# Computational notebook: redesigning a 65-residue minibinder against an Sm domain-containing protein

The target is an Sm domain-containing protein from Tylenchomorpha.

Target sequence: MSITLGLFLQESLGSVVVIELKDETAIEGKIVFAEPKSLNIELSDIVVYRRGIKKIRPVFLQTLFIKGRYIRFIHFEDYQSVLNLLKKSLRKK

Starting binder sequence: MTEKQKRILEDNIEVGKLFAAVQGREFTEEDKEDVKRVVFEAFKSPFGDDLIERSPNFVTIDLDN

Every structure and every change in binding described here comes from computation; none has been checked by experiment.

## Step 1: alanine 21 to valine, glutamate 41 to leucine, valine 59 to tyrosine

In the parent sequence, binder Ala21 on helix 1 sits against target Leu90. Glu41 on helix 2 lies at the edge of target Arg72 and Phe73. Val59, on the binder's strand, packs on target Tyr79 and Val82 while its backbone hydrogen-bonds with that of Phe76.

Predicted binding is weaker, so the parent sequence stays. Yet Val21 keeps Leu90, Leu41 packs on Phe73, and Tyr59 keeps its old contacts and adds side-chain packing on Phe76. The contacts do not explain the loss, and the three mutations cannot be separated.

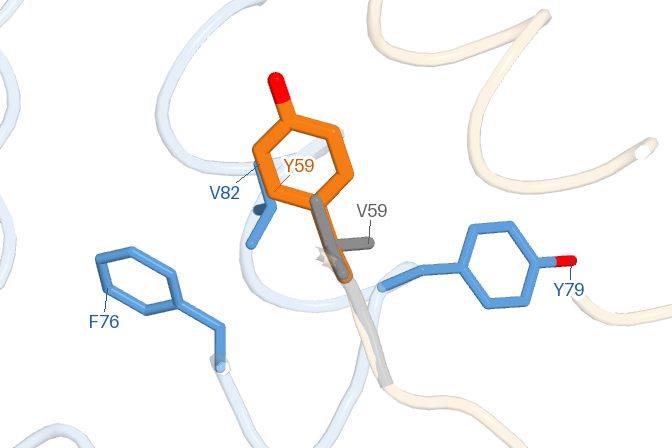
Valine 59 to tyrosine on the binder, old side chain gray and new one orange, with target residues Phe76, Tyr79 and Val82 in blue. The close-ups each come from a single predicted structure, whose polar contacts are dashed; the text goes by what most predictions agree on, which may be fewer bonds.

## Step 2: alanine 42 to lysine, serine 45 to phenylalanine, leucine 63 to methionine

Binder Ala42, on helix 2, only grazes target Phe73 and His75. Ser45, in a loop, hydrogen-bonds to target Glu20. Leu63, near the C-terminus, fills a greasy patch of target Leu5, Leu39, Ile71 and Ile74, and its backbone pairs with that of Arg72.

The combination is predicted to be severely damaging, and the parent sequence is kept. The model no longer places the binder reliably, so there are no new contacts to read. Phenylalanine cannot replace serine's side-chain hydrogen bond, which may contribute, but no single mutation can be blamed.

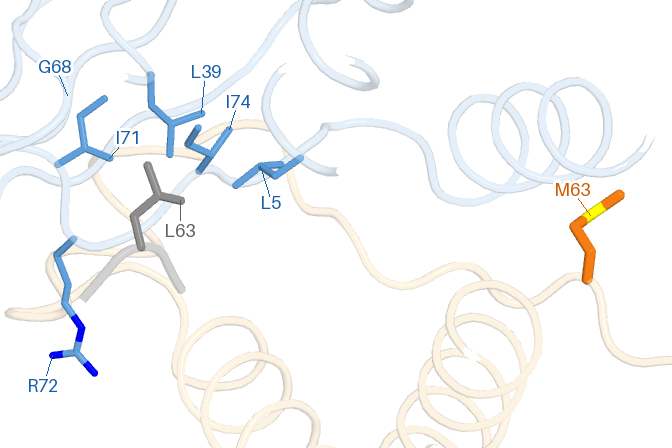
Leucine 63 to methionine on the binder, laid onto the earlier design's pose, with target residues Leu5, Leu39, Gly68, Ile71, Arg72 and Ile74.

## Step 3: glutamine 23 to glutamate

Binder Gln23, towards the end of helix 1, packs on target Thr4. This mutation adds a negative charge at nearly constant size.

It is predicted to be tolerated, with affinity about level, and the parent sequence does not change. Glu23 still packs on Thr4. The similar size of the two side chains probably explains why so little shifts.

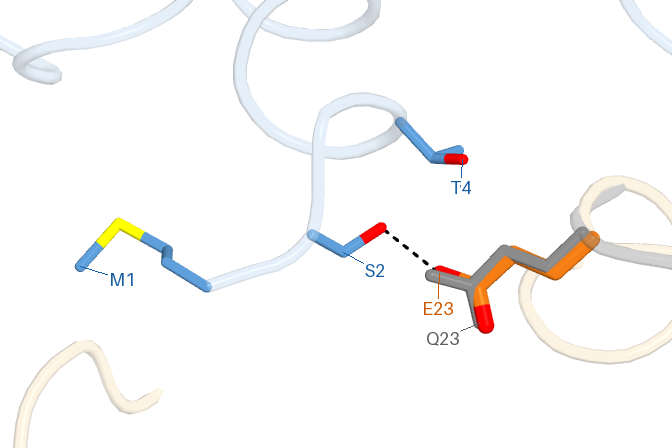
Glutamine 23 to glutamate on the binder, with target residues Met1, Ser2 and Thr4.

## Step 4: phenylalanine 47 to tryptophan

Binder Phe47, on helix 3, packs on target Val18, Ala26 and Tyr49. Tryptophan is also aromatic, but larger.

On its own here, the mutation is expected to reduce affinity, and Phe47 stays. Trp47 keeps all three contacts and adds target Glu20 and Gly52. Elsewhere, binder Val22 gains Ser89 and Ser55 gains a hydrogen bond to the backbone of Glu77. More contact accompanies a worse prediction, and the contacts do not say why.

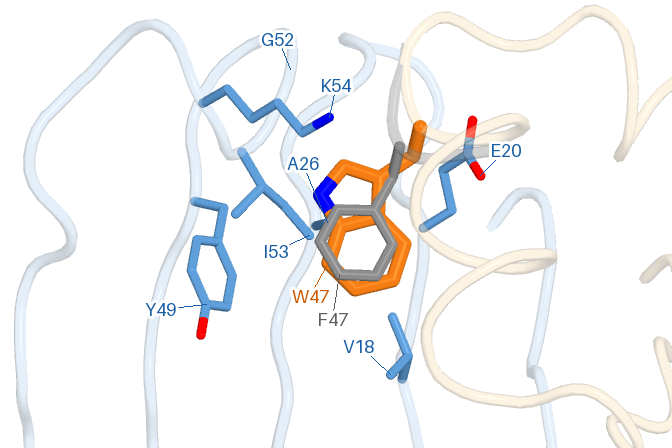
Phenylalanine 47 to tryptophan on the binder, with target residues Val18, Glu20, Ala26, Tyr49, Gly52, Ile53 and Lys54.

## Step 5: alanine 42 to isoleucine, serine 55 to asparagine, isoleucine 61 to glutamine, leucine 63 to tryptophan

Binder Ala42 again starts at the margin of Phe73 and His75, and loop residue Ser55 packs on target Glu77. Ile61, on the strand, packs on target Leu5 and Phe76 and pairs through its backbone with Ile74. Leu63 occupies the greasy patch described in step 2.

Predicted affinity is far lower, and none of the four is carried forward. The binder again has no dependable placement. A likely contributor is polar glutamine replacing isoleucine against hydrophobic Leu5 and Phe76, though the other three mutations share the doubt.

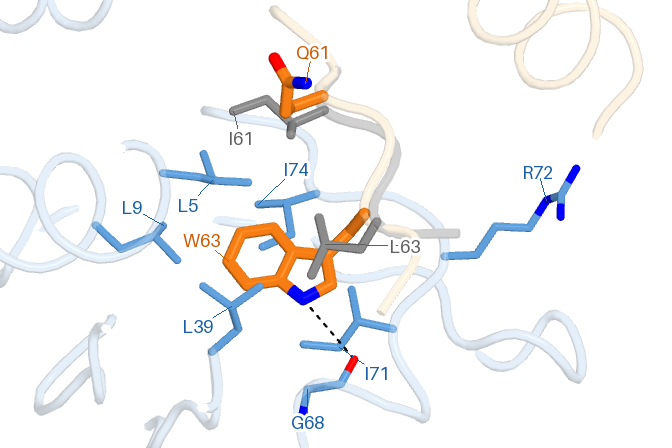
Isoleucine 61 to glutamine and leucine 63 to tryptophan on the binder, with target residues Leu5, Leu9, Leu39, Gly68, Ile71, Arg72 and Ile74.

## Step 6: valine 22 to leucine, glutamine 23 to glutamate, aspartate 64 to serine

Binder Val22, on helix 1, packs on target Leu90, and its backbone hydrogen-bonds to Lys93. Gln23 touches Thr4, and Asp64, in the C-terminal tail, packs on target Arg72.

Together these are predicted to boost binding, and all three enter the parent sequence. Leu22 now reaches Thr4 and Ser89 as well as Leu90, Glu23 keeps Thr4, and Ser64 keeps Arg72. The larger hydrophobic side chain at 22 is a plausible source of the gain. Glutamate 23 made little difference alone in step 3, but leucine 22 and serine 64 are not separated.

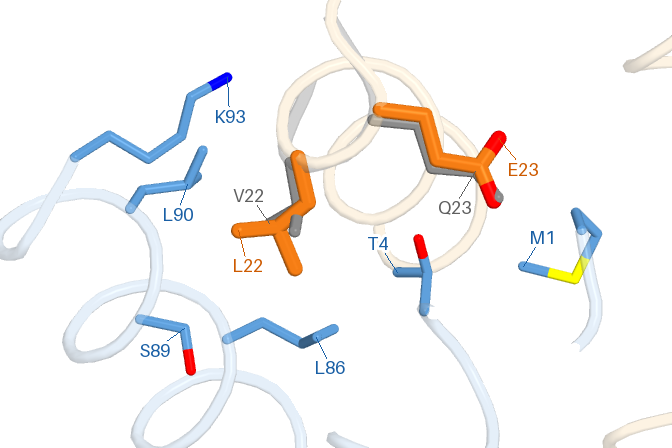
Valine 22 to leucine and glutamine 23 to glutamate on the binder, with target residues Met1, Thr4, Leu86, Ser89, Leu90 and Lys93.

## Step 7: phenylalanine 19 to asparagine, glutamate 41 to leucine, valine 59 to aspartate

Binder Phe19, on helix 1, is surrounded by target Thr4, Leu5, Phe8 and Leu86. Glu41 now forms a salt bridge with target Arg72 and packs on Phe73. Val59 still packs on Tyr79 and Val82.

This set is predicted to diminish binding drastically, and the parent sequence remains. The binder's placement becomes unreliable. Polar asparagine and charged aspartate both replace hydrophobic side chains in hydrophobic surroundings, a probable cause, although the lost charge at 41 may matter too.

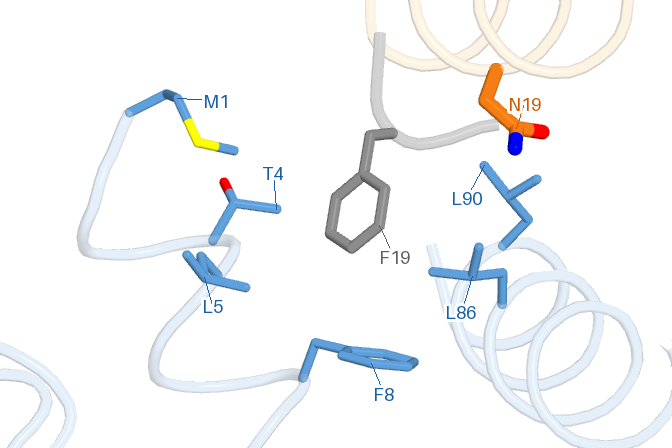
Phenylalanine 19 to asparagine on the binder, laid onto the earlier design's pose, with target residues Met1, Thr4, Leu5, Phe8, Leu86 and Leu90.

## Step 8: aspartate 50 to tryptophan

Binder Asp50, on helix 3, lies against target Ile53. The mutation exchanges a small charged side chain for a large aromatic one.

It is predicted to be advantageous, and Trp50 joins the parent sequence. The new side chain packs on target Val18 and Tyr49, while binder Ala42 gains Phe73 and Glu41 loses it. Because this is a single mutation, the gain belongs to it; broad aromatic packing likely suits this surface better than a charge.

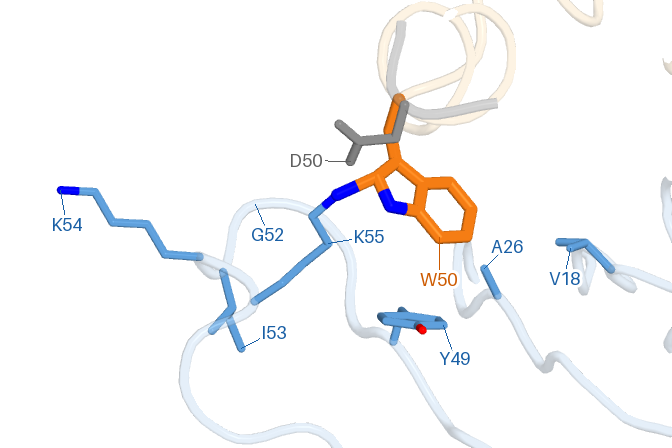
Aspartate 50 to tryptophan on the binder, with target residues Val18, Ala26, Tyr49, Gly52, Ile53, Lys54 and Lys55.

## Step 9: alanine 21 to lysine, alanine 42 to isoleucine, arginine 54 to tyrosine, phenylalanine 58 to serine

Binder Ala21 packs on target Leu90 and Ala42 on Phe73. Arg54, at the end of helix 3, makes salt bridges with target Glu28 and Glu77. Phe58, in the following loop, packs on His75.

Predicted binding is much weaker, and all four are dropped. Lys21 keeps Leu90 and Ile42 adds His75, but Tyr54 holds no lasting target contact and Ser58 only skims Phe76 and Glu77. Binder residues 45 to 47 also lose contacts with Glu20, Glu24 and Thr25. Losing the positive charge opposite two glutamates is a reasonable suspect, not an isolated cause.

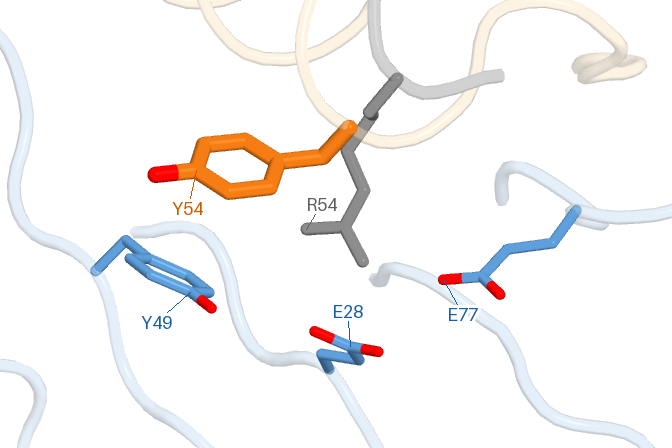
Arginine 54 to tyrosine on the binder, with target residues Glu28, Tyr49 and Glu77.

## Step 10: glutamate 41 to isoleucine, arginine 54 to leucine, phenylalanine 58 to aspartate

Before the change, binder Glu41 pairs with target Arg72, Arg54 with Glu28 and Glu77, and Phe58 packs on His75.

The trio is expected to reduce affinity heavily, so the parent sequence holds. No trustworthy placement emerges. Two charged partners are removed and an aromatic residue becomes acidic; any of these could hurt, and the step does not rank them.

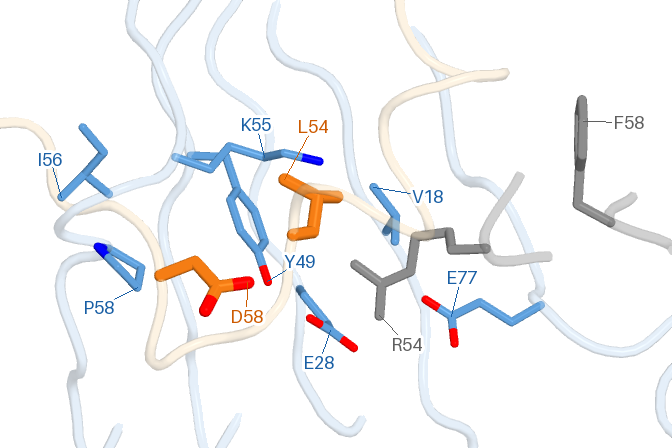
Arginine 54 to leucine and phenylalanine 58 to aspartate on the binder, laid onto the earlier design's pose, with target residues Val18, Glu28, Tyr49, Lys55, Ile56, Pro58 and Glu77.

## Step 11: arginine 54 to histidine

The same binder Arg54, with its salt bridges to Glu28 and Glu77, now changes alone.

Predicted affinity is essentially unchanged, and arginine is retained. His54 hydrogen-bonds to Glu28 and packs on it. Binder Leu51 gains Val18, while Ala42 loses Phe73 and Asn57 loses a hydrogen bond to Asp78. A polar side chain that still engages Glu28 may be enough here.

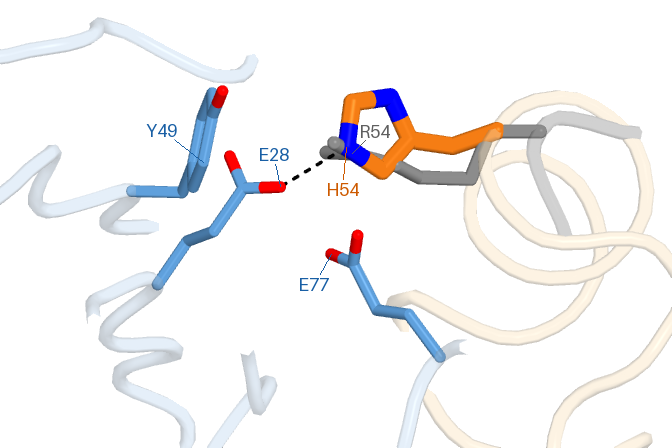
Arginine 54 to histidine on the binder, with target residues Glu28, Tyr49 and Glu77.

## Step 12: aspartate 11 to lysine

Binder Asp11, near the start of the interface on helix 1, packs on target Tyr79. The mutation reverses its charge.

This too is predicted to be tolerated, with no clear change, and Asp11 stays. Lys11 still packs on Tyr79. With no charged target partner listed for either residue, the sign of the charge probably matters little.

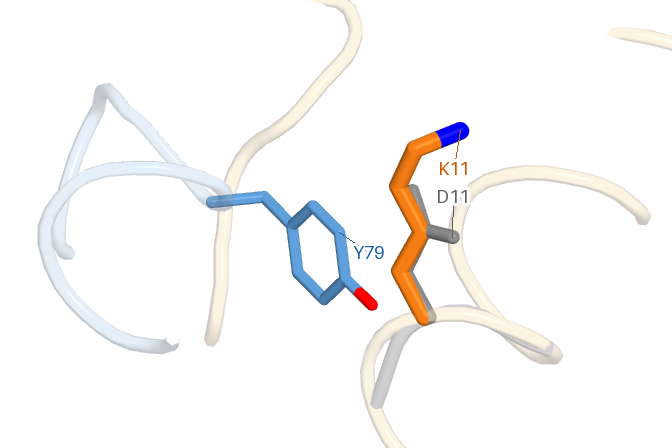
Aspartate 11 to lysine on the binder, with target residue Tyr79.

## Step 13: glutamate 23 to glutamine, phenylalanine 47 to tryptophan, asparagine 57 to arginine, phenylalanine 58 to tyrosine

Binder Glu23 packs on Thr4. Phe47 now touches target Glu20, Glu24, Thr25, Ala26, Tyr49 and Arg50. Asn57 hydrogen-bonds to Asp78 and pairs through its backbone with Tyr79, while Phe58 packs on His75.

Predicted binding is stronger, and all four mutations are carried forward. Gln23 adds Met1. Trp47 reaches Arg51 and Ile56 and hydrogen-bonds to the backbone of Glu24. Arg57 gives up Asp78 but packs on Tyr79, and Tyr58 keeps His75. Tryptophan's size may help it span this surface, but it lost alone in step 4, in a different parent sequence, so the credit stays shared.

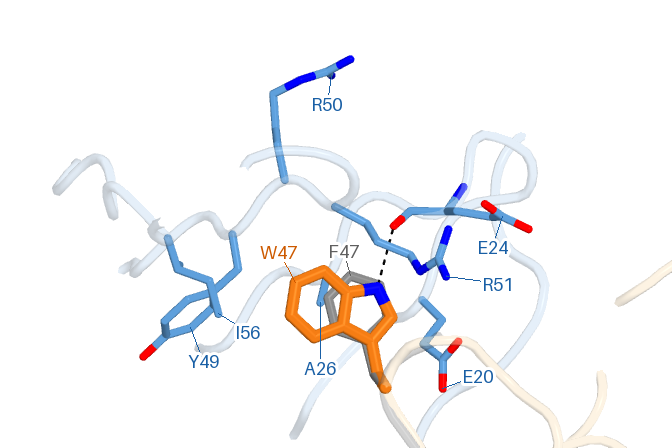
Phenylalanine 47 to tryptophan on the binder, with target residues Glu20, Glu24, Ala26, Tyr49, Arg50, Arg51 and Ile56.

## Step 14: glutamine 23 to leucine, tryptophan 47 to arginine, tryptophan 50 to tyrosine

Binder Gln23 packs on Met1 and Thr4. Trp47 has the broad contacts just described, and Trp50 packs on Val18 and Tyr49.

The mutations are predicted to be damaging, and the parent sequence is unchanged. Leu23 keeps its contacts, but Arg47 retains only Tyr49, and Tyr50 trades its packing for a hydrogen bond to Glu28. Placing a positive charge near target Arg50 and Arg51 is likely unfavorable, though the change at 50 may weigh as much.

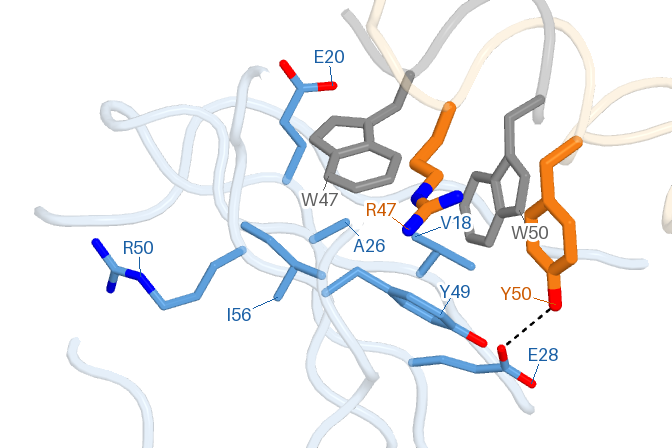
Tryptophan 47 to arginine and tryptophan 50 to tyrosine on the binder, with target residues Val18, Glu20, Ala26, Glu28, Tyr49, Arg50 and Ile56.

## Step 15: leucine 18 to alanine, glutamate 41 to arginine, leucine 63 to phenylalanine

Binder Leu18, on helix 1, packs on target Leu83, Leu86 and Leu90. Glu41 is again marginal to Arg72 and Phe73, and Leu63 sits in its greasy patch.

Predicted affinity is lower, and nothing is adopted. Ala18 keeps only Leu86. Arg41 packs on Phe73 but puts like charge near Arg72. Phe63 keeps its patch and adds Met1. The smaller side chain at 18 and the charge clash at 41 are the likelier problems, but they are not separated.

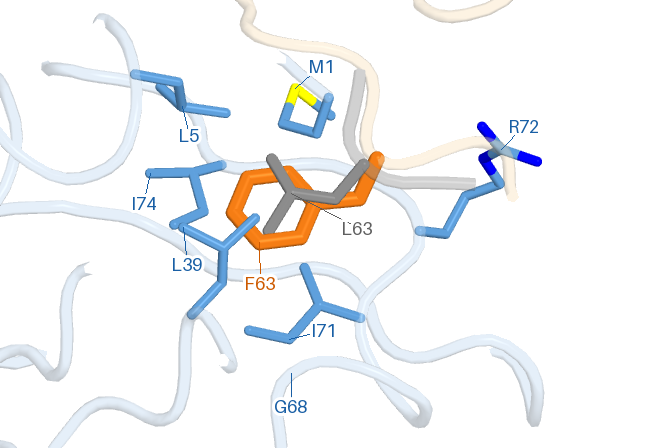
Leucine 63 to phenylalanine on the binder, with target residues Met1, Leu5, Leu39, Gly68, Ile71, Arg72 and Ile74.

## Step 16: leucine 22 to valine, tryptophan 50 to aspartate, tyrosine 58 to phenylalanine, aspartate 62 to tyrosine

Binder Leu22 packs on Thr4, Ser89 and Leu90, with a backbone hydrogen bond to Lys93. Trp50 covers Val18 and Tyr49, Tyr58 packs on His75, and Asp62, on the strand, packs on Phe73.

The set is predicted to diminish binding, and the parent sequence stands. Val22 loses Thr4, Asp50 finds no stable partner, and Phe58 makes only marginal contact. Tyr62 keeps Phe73 and adds Arg72. Losing the aromatic surface at 50 fits the gain seen in step 8, but the other mutations may contribute.

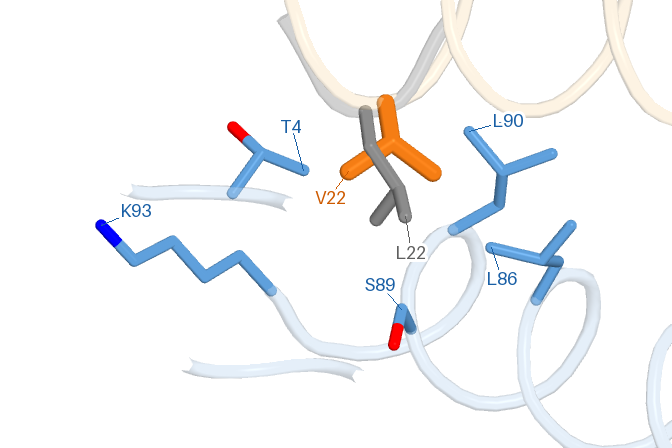
Leucine 22 to valine on the binder, with target residues Thr4, Leu86, Ser89, Leu90 and Lys93.

## The best design

The sequence from step 13 is the overall best, and its predicted binding is far stronger than the starting design's. It carries leucine 22, tryptophan 47, tryptophan 50, arginine 57, tyrosine 58 and serine 64; position 23 is back to glutamine.

Final binder sequence: MTEKQKRILEDNIEVGKLFAALQGREFTEEDKEDVKRVVFEAFKSPWGDWLIERSPRYVTIDLSN

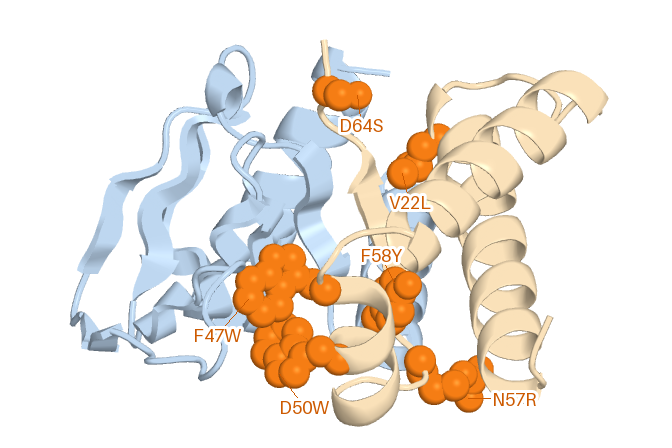
The whole final complex, target pale blue and binder pale orange, with the side chains that differ from the start shown as orange spheres.

## What this target wants from a binder

The predictions favor a hydrophobic face on helix 1. Binder positions 15, 18, 19 and 22 meet target Thr4, Phe8, Val82, Leu83, Leu86 and Leu90, and medium or large nonpolar side chains suit them. Shrinking 18 or making 19 polar appears only in losing combinations. Positions 11 and 23 are more forgiving: the single charge changes there barely matter.

On helix 3, tryptophan 50 has the clearest support, since it helps alone against target Val18 and Tyr49. Tryptophan 47 depends on its setting: unfavorable alone early on, it later belongs to a winning combination. Position 54 should keep a polar side chain able to engage target Glu28; arginine and histidine score alike, while tyrosine and leucine occur only in heavily losing sets.

Along the strand and tail, the predictions favor hydrophobic residues at 59, 61 and 63, facing target Leu5, Leu39, Ile71, Ile74, Phe76 and Val82. Leucine is the safest choice at 63, as methionine, tryptophan and phenylalanine all came with losses, though never alone. At 58, an aromatic residue against target His75 looks preferable to serine or aspartate, again without isolated proof.

What to avoid is polar or acidic side chains facing the greasy patches, and added positive charge near target Arg50, Arg51 and Arg72. Extra contact is not a sufficient guide either: steps 1 and 4 both gain contacts while predicted binding weakens.